User: The target is a bacterial anti-sigma factor: MVQQNSEEIRLRLPAMHEYGSIARVAAASLAIRLEFSFREVEDLRLAVDEAMIALLGREPAGGHLTARYRLLAGALGFEAVVDFEDGRRAPSEESAERFALLVDGLVDEYEVEAGSNRISLMKTHRTD
The starting minibinder is: DELEIVLEEINENGKLLAKEEIDDDYYALVAVDKDGNIYGFLFEKDDDGEWYIFAILEASSYSEEAAELILEEFKDFVKELKKQ

Predicted complex (target, then binder):
């Protein structure tokens, strides 16, 4: 499987919960460019929102979140990594379990592990 | 302020592709470095009127279209930020 000519976009944001929706805006924009259906865009928006909730929590901390978007043939990959200045680790065990429950069925693949500071997911518009 | 710092780095190490005041509180720069990587910087104005980096967007391939796409994306970001 060759990933040559795949486009990658990276977005750095402050690691604060009120800015998690910016990652969703970017995801939706890119999915539209890849000609995802309205349902697929909505599923992706929900999954990205849940990823941001799980990683950022509600407690403010310094630091940054970096979102990576990979535009693949018939798919959009999303990875978010958080780096808190105070050394906090996310997601919590409960947040990781909540994320998995909510996004199962919304995306084709996802990866989440408590304390890893990372969530990834992938949505395809031509799975079949 | 950070806007002046970033402009100086762009002048020394790359080329400015676009700049735009999106509204009173947000300013955008788009630049390409010597390796051809495109960067967008979205600045927010603080209470003292100083610009600081709010978001950085990086695209891995250069084109004039990429600079325009980054500016449009920043306008969408600002629209989302203003809803809250």
Where do they meet?

Reply: The binder's fourth strand pairs backbone to backbone with target E8, R10 and R12. Its second helix lies against a helical surface of the target, where Y19, I22, V25 and A26 form a hydrophobic patch bordered by S21, R24, S29 and R33. All structures and binding effects here are computed, not measured. Each candidate is built on and compared with the reference, the best design so far.

User: What do I56E, E58N, L69D and F77M do together?

Reply: Binder I56 rests on target R12, E58 forms a salt bridge with target R10, L69 grazes target R33, and F77 covers target L11, I22, V25 and A26. The combination is predicted to diminish binding greatly. E56 gains a salt bridge to R12, but N58 keeps only its backbone bond and M77 reaches only L11 and I22. The lost contacts probably outweigh the gains, which include binder E73 meeting A26.

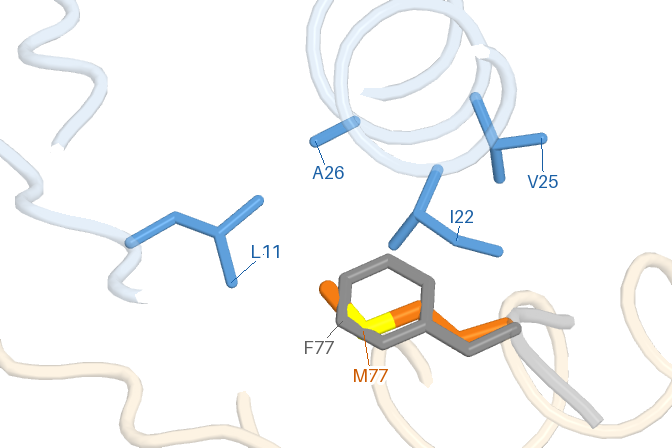
F77M beside target L11, I22, V25 and A26, with the old side chain gray, the new one orange and target residues blue. Each close-up shows one of several predicted models, with close polar atoms joined by dashes; the text follows the consensus of the predictions, so the two can differ.

User: What about F54L, I56E, E58Y and L81V?

Reply: Binder F54 touches target P14 and Y19, L81 touches target Y19 and I22, and I56 and E58 face the target strand's arginines. Predicted binding stays about the same. L54 retains only Y19 and V81 only I22. Y58 lies against target R10 without a salt bridge, while E56 forms one with target R12, perhaps compensating.

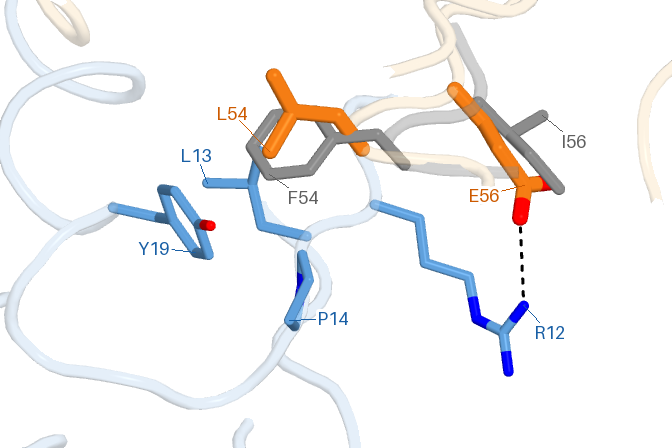
F54L and I56E with target R12, L13, P14 and Y19.

User: And F54L, E73Q, F77P and E80D?

Reply: Binder F54 and F77 supply aromatic packing, and E73 hydrogen-bonds to target S29. E80 contacts target S21, I22 and V25 and pairs with R24. These substitutions are predicted to diminish binding sharply, and no reliable complex emerges. Proline removes the ring and tends to break helices, making it a plausible but unproven cause.

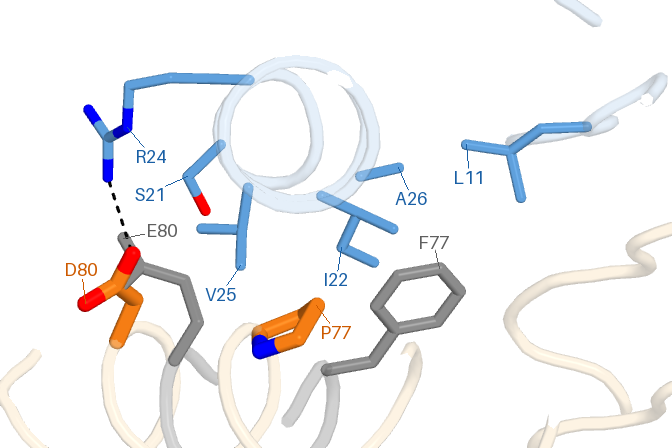
E80D and F77P with target L11, S21, I22, R24, V25 and A26.

User: How do L57D, A59M, L69F and F77H fare?

Reply: Binder L57 sits against target I9, A59 and L69 make only glancing contact, and F77 covers the hydrophobic patch. This set is predicted to diminish binding severely, leaving the binder's placement uncertain. Putting polar groups at 57 and 77 may spoil the packing.

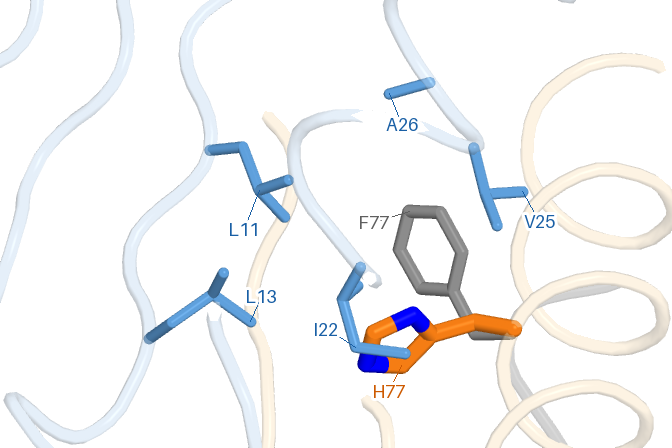
F77H laid onto the reference's pose, with target L11, L13, I22, V25 and A26.

User: What does E73D do alone?

Reply: Binder E73 hydrogen-bonds to target S29. Shortening it is predicted to leave binding essentially unchanged. D73 keeps that bond and adds a salt bridge to target R33, so either acid seems to suit this polar edge.

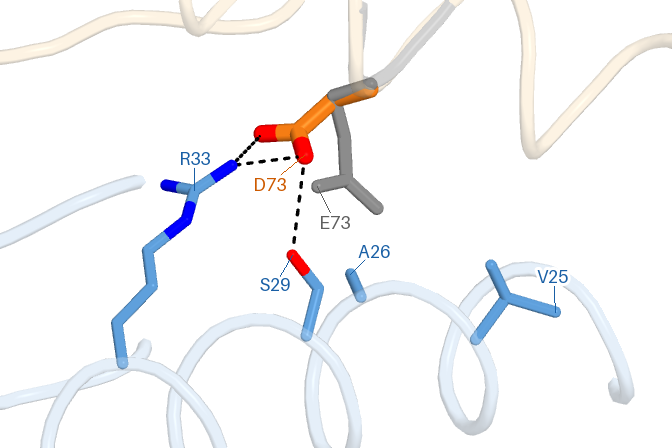
E73D with target V25, A26, S29 and R33.

User: What about L57F, E58Y, D76A and L81Q?

Reply: Binder L57 and E58 contact target I9 and R10, D76 skims target V25 and S29, and L81 leans on target Y19 and I22. The substitutions are predicted to diminish binding greatly, with no dependable bound arrangement. Since an earlier candidate tolerates Y58, suspicion falls more on the bulky F57 or polar Q81, though neither is isolated.

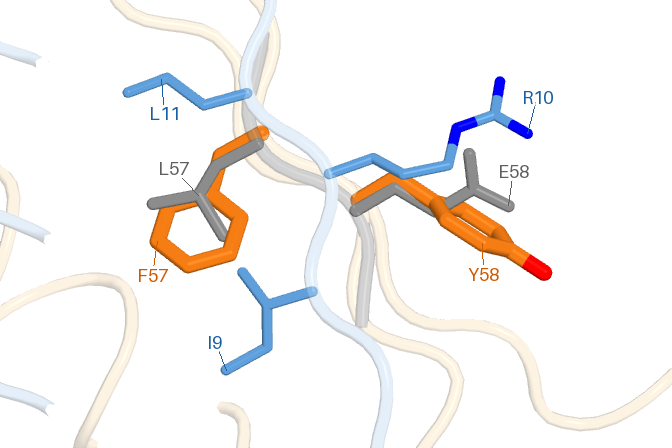
E58Y and L57F laid onto the reference's pose, with target I9, R10 and L11.

User: And F54I?

Reply: Binder F54 lies against target P14 and Y19. Isoleucine is predicted to boost binding, so this candidate becomes the reference. I54 keeps only the Y19 contact, and binder E44 gains a hydrogen bond to that tyrosine. A smaller, beta-branched side chain may suit the strand and leave room for this bond.

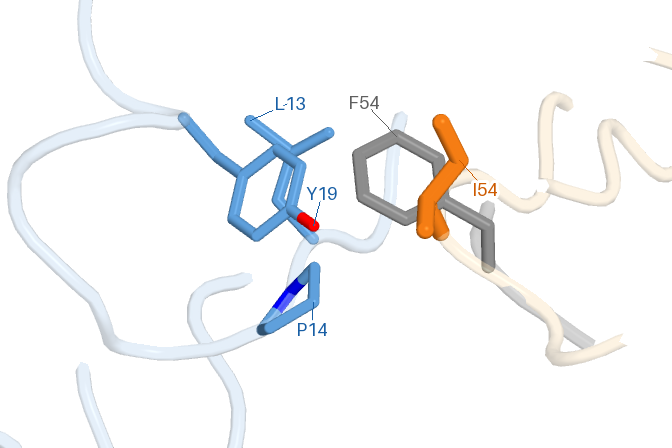
F54I with target L13, P14 and Y19.

User: What happens with L57V, L69F, D76G and Q84L?

Reply: Binder L57 now touches target I9 and L11, L69 and D76 are peripheral, and Q84 hydrogen-bonds to target S21. Together they are predicted to diminish binding. F69 gains packing against target L30 and R33, and L84 trades its hydrogen bond for contact with target E18, while V57 scarcely reaches the target strand. That lost packing may matter, and glycine may loosen the binder's helix.

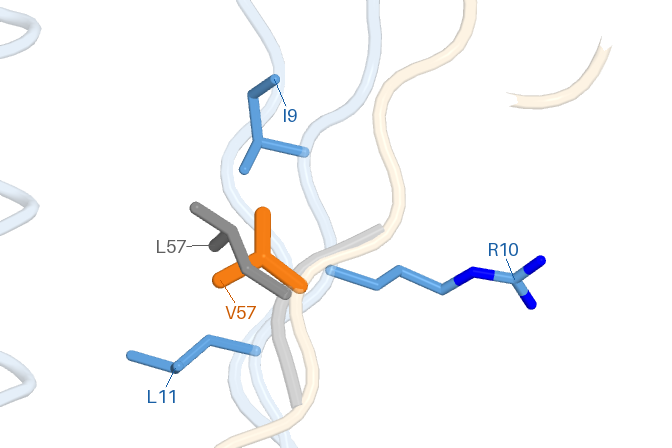
L57V with target I9, R10 and L11.

User: What does I56E do by itself?

Reply: Binder I56 meets target R12 through both backbone and side chain. Predicted binding holds roughly steady. E56 keeps both contacts and adds a salt bridge, while binder E80 loses contact with target I22. The cost of pulling charges from water may offset the new pairing.

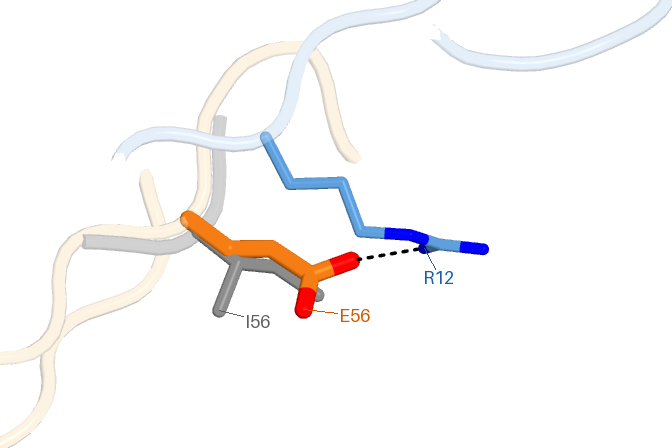
I56E with target R12.

User: How about E44F, I54V, E58R and S60M?

Reply: Binder E44 and I54 engage target Y19, E58 pairs with target R10, and S60 brushes target E8. This combination is predicted to diminish binding sharply and yields no trustworthy pose. Repulsion between R58 and target R10 is one possible contributor.

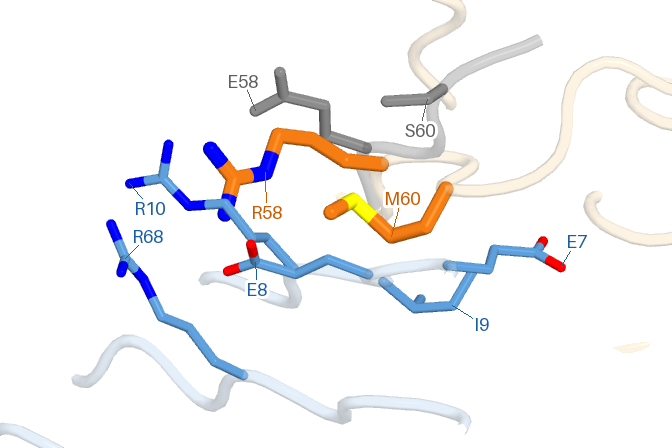
E58R and S60M laid onto the reference's pose, with target E7, E8, I9, R10 and R68.

User: And E44Y?

Reply: Binder E44 hydrogen-bonds to target Y19. Tyrosine makes little difference to predicted binding, although it finds no lasting target contact. The bond therefore looks dispensable, which weakens it as an explanation for the effect of F54I.

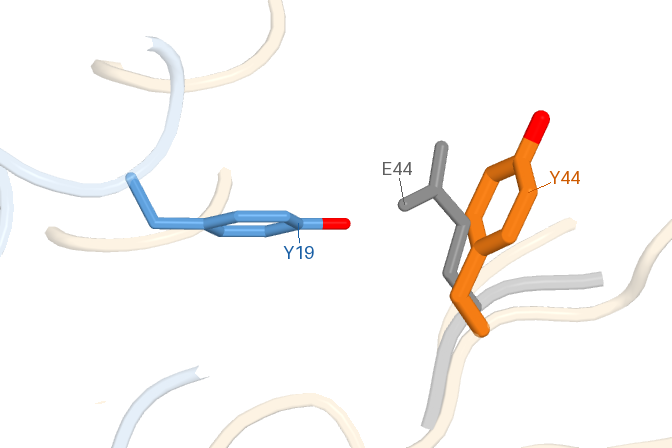
E44Y with target Y19.

User: What about L69D alone?

Reply: Binder L69 only grazes target R33. The substitution is predicted to be about neutral for binding. D69 makes no stable contact, so the nearby opposite charge apparently isn't enough for a salt bridge.

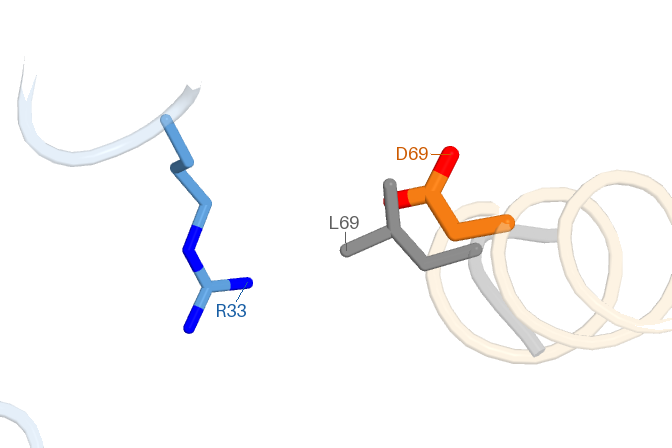
L69D with target R33.

User: What does N11K do?

Reply: Binder N11, in the first helix, has no consistent target contact. Binding is predicted to remain much the same. Lysine makes none either, presumably because it sits away from the interface.

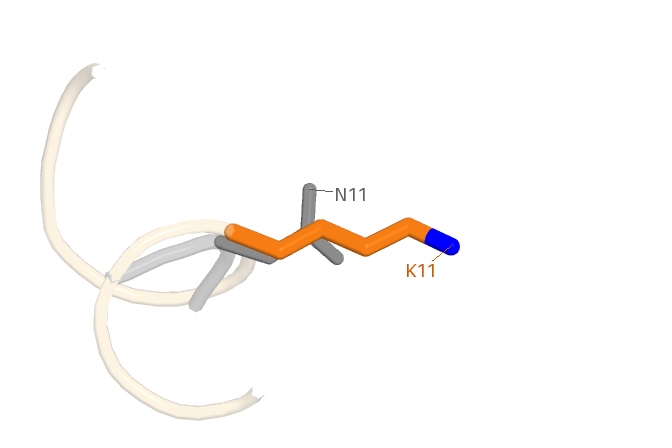
N11K, with no target residue near enough to draw.

User: And E80R?

Reply: Binder E80 hydrogen-bonds to target S21, lies against S21, I22 and V25, and forms a salt bridge with target R24. This single substitution is predicted to diminish binding greatly. No convincing complex is modelled, probably because the charge reversal turns attraction to R24 into repulsion.

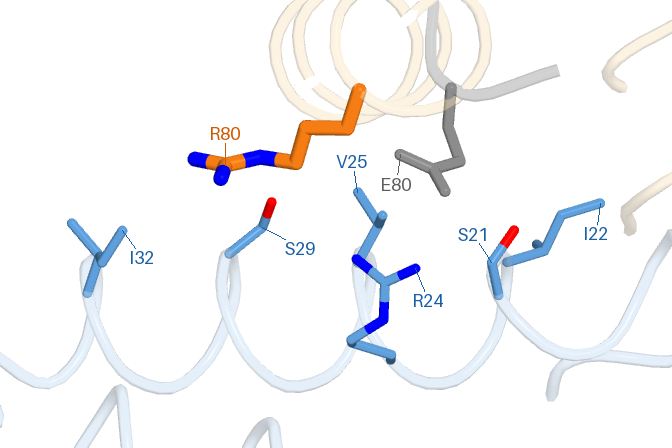
E80R with target S21, I22, R24, V25, S29 and I32.

User: How do I56E, S63R, A66D and F77Y fare?

Reply: Binder I56 rests on target R12, S63 and A66 lack steady contacts, and F77 covers target L11, I22, V25 and A26. The set is predicted to boost binding, and all four substitutions enter the reference. E56 keeps its backbone bond to R12 and forms a salt bridge with target R10. Y77 retains I22, V25 and A26 but not L11, while R63 and D66 stay unengaged. Binder E80 loses its hydrogen bond to target S21 and its packing against I22. The contacts don't clearly explain the gain, and no single substitution can take the credit.

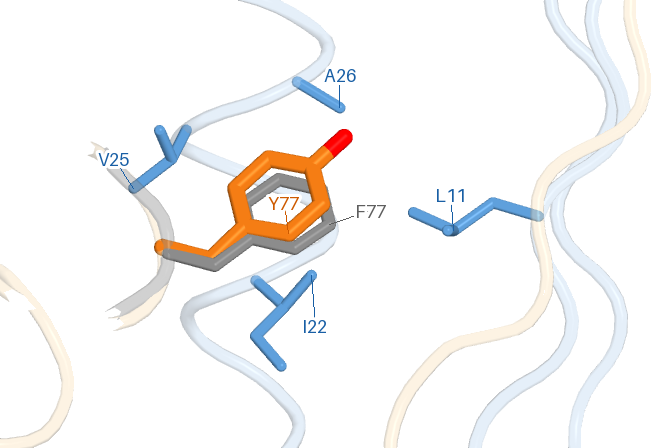
F77Y with target L11, I22, V25 and A26.

User: What about Y39W?

Reply: Binder Y39, in the third strand, lightly brushes target R10. Tryptophan is predicted to leave binding about level. W39 makes no persistent contact, suggesting that this position contributes little to the interface.

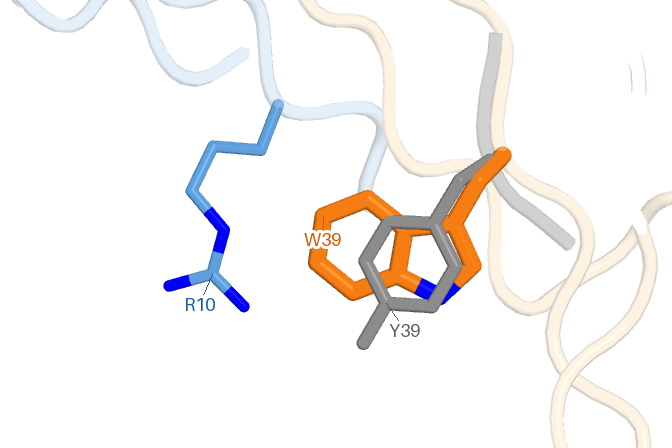
Y39W with target R10.

User: Which design comes out best?

Reply: The one carrying F54I, I56E, S63R, A66D and F77Y, which together are predicted to boost binding over the start, with a confidently modelled interface: DELEIVLEEINENGKLLAKEEIDDDYYALVAVDKDGNIYGFLFEKDDDGEWYIIAELEASSYREEDAELILEEFKDYVKELKKQ

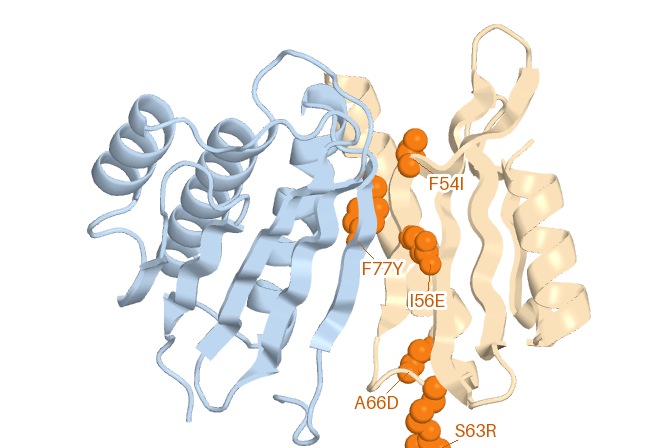
The whole final complex, with the target pale blue, the binder pale orange and side chains that differ from the start as orange spheres.

User: What does this target want from a binder?

Reply: The predictions favor a strand whose positions 56, 58 and 60 pair with the backbone of target R12, R10 and E8. Glutamates at binder 56 and 58 suit those arginines, though neither appears essential. Leucine at 57 packs against the target strand, and isoleucine is preferred to phenylalanine at 54, beside target Y19.

On the binder's helix, they favor phenylalanine or tyrosine at 77 over target I22, V25 and A26, and a hydrophobic residue at 81. Around these go glutamate at 80 for target R24, either acid at 73 for target S29, and glutamine at 84 for target S21.

The clearest thing to avoid is arginine at binder 80. Losing the large ring at 77, putting proline or glycine in the helix, making 57 or 81 polar, and placing arginine at 58 also look unfavorable, though that evidence comes only from combined substitutions.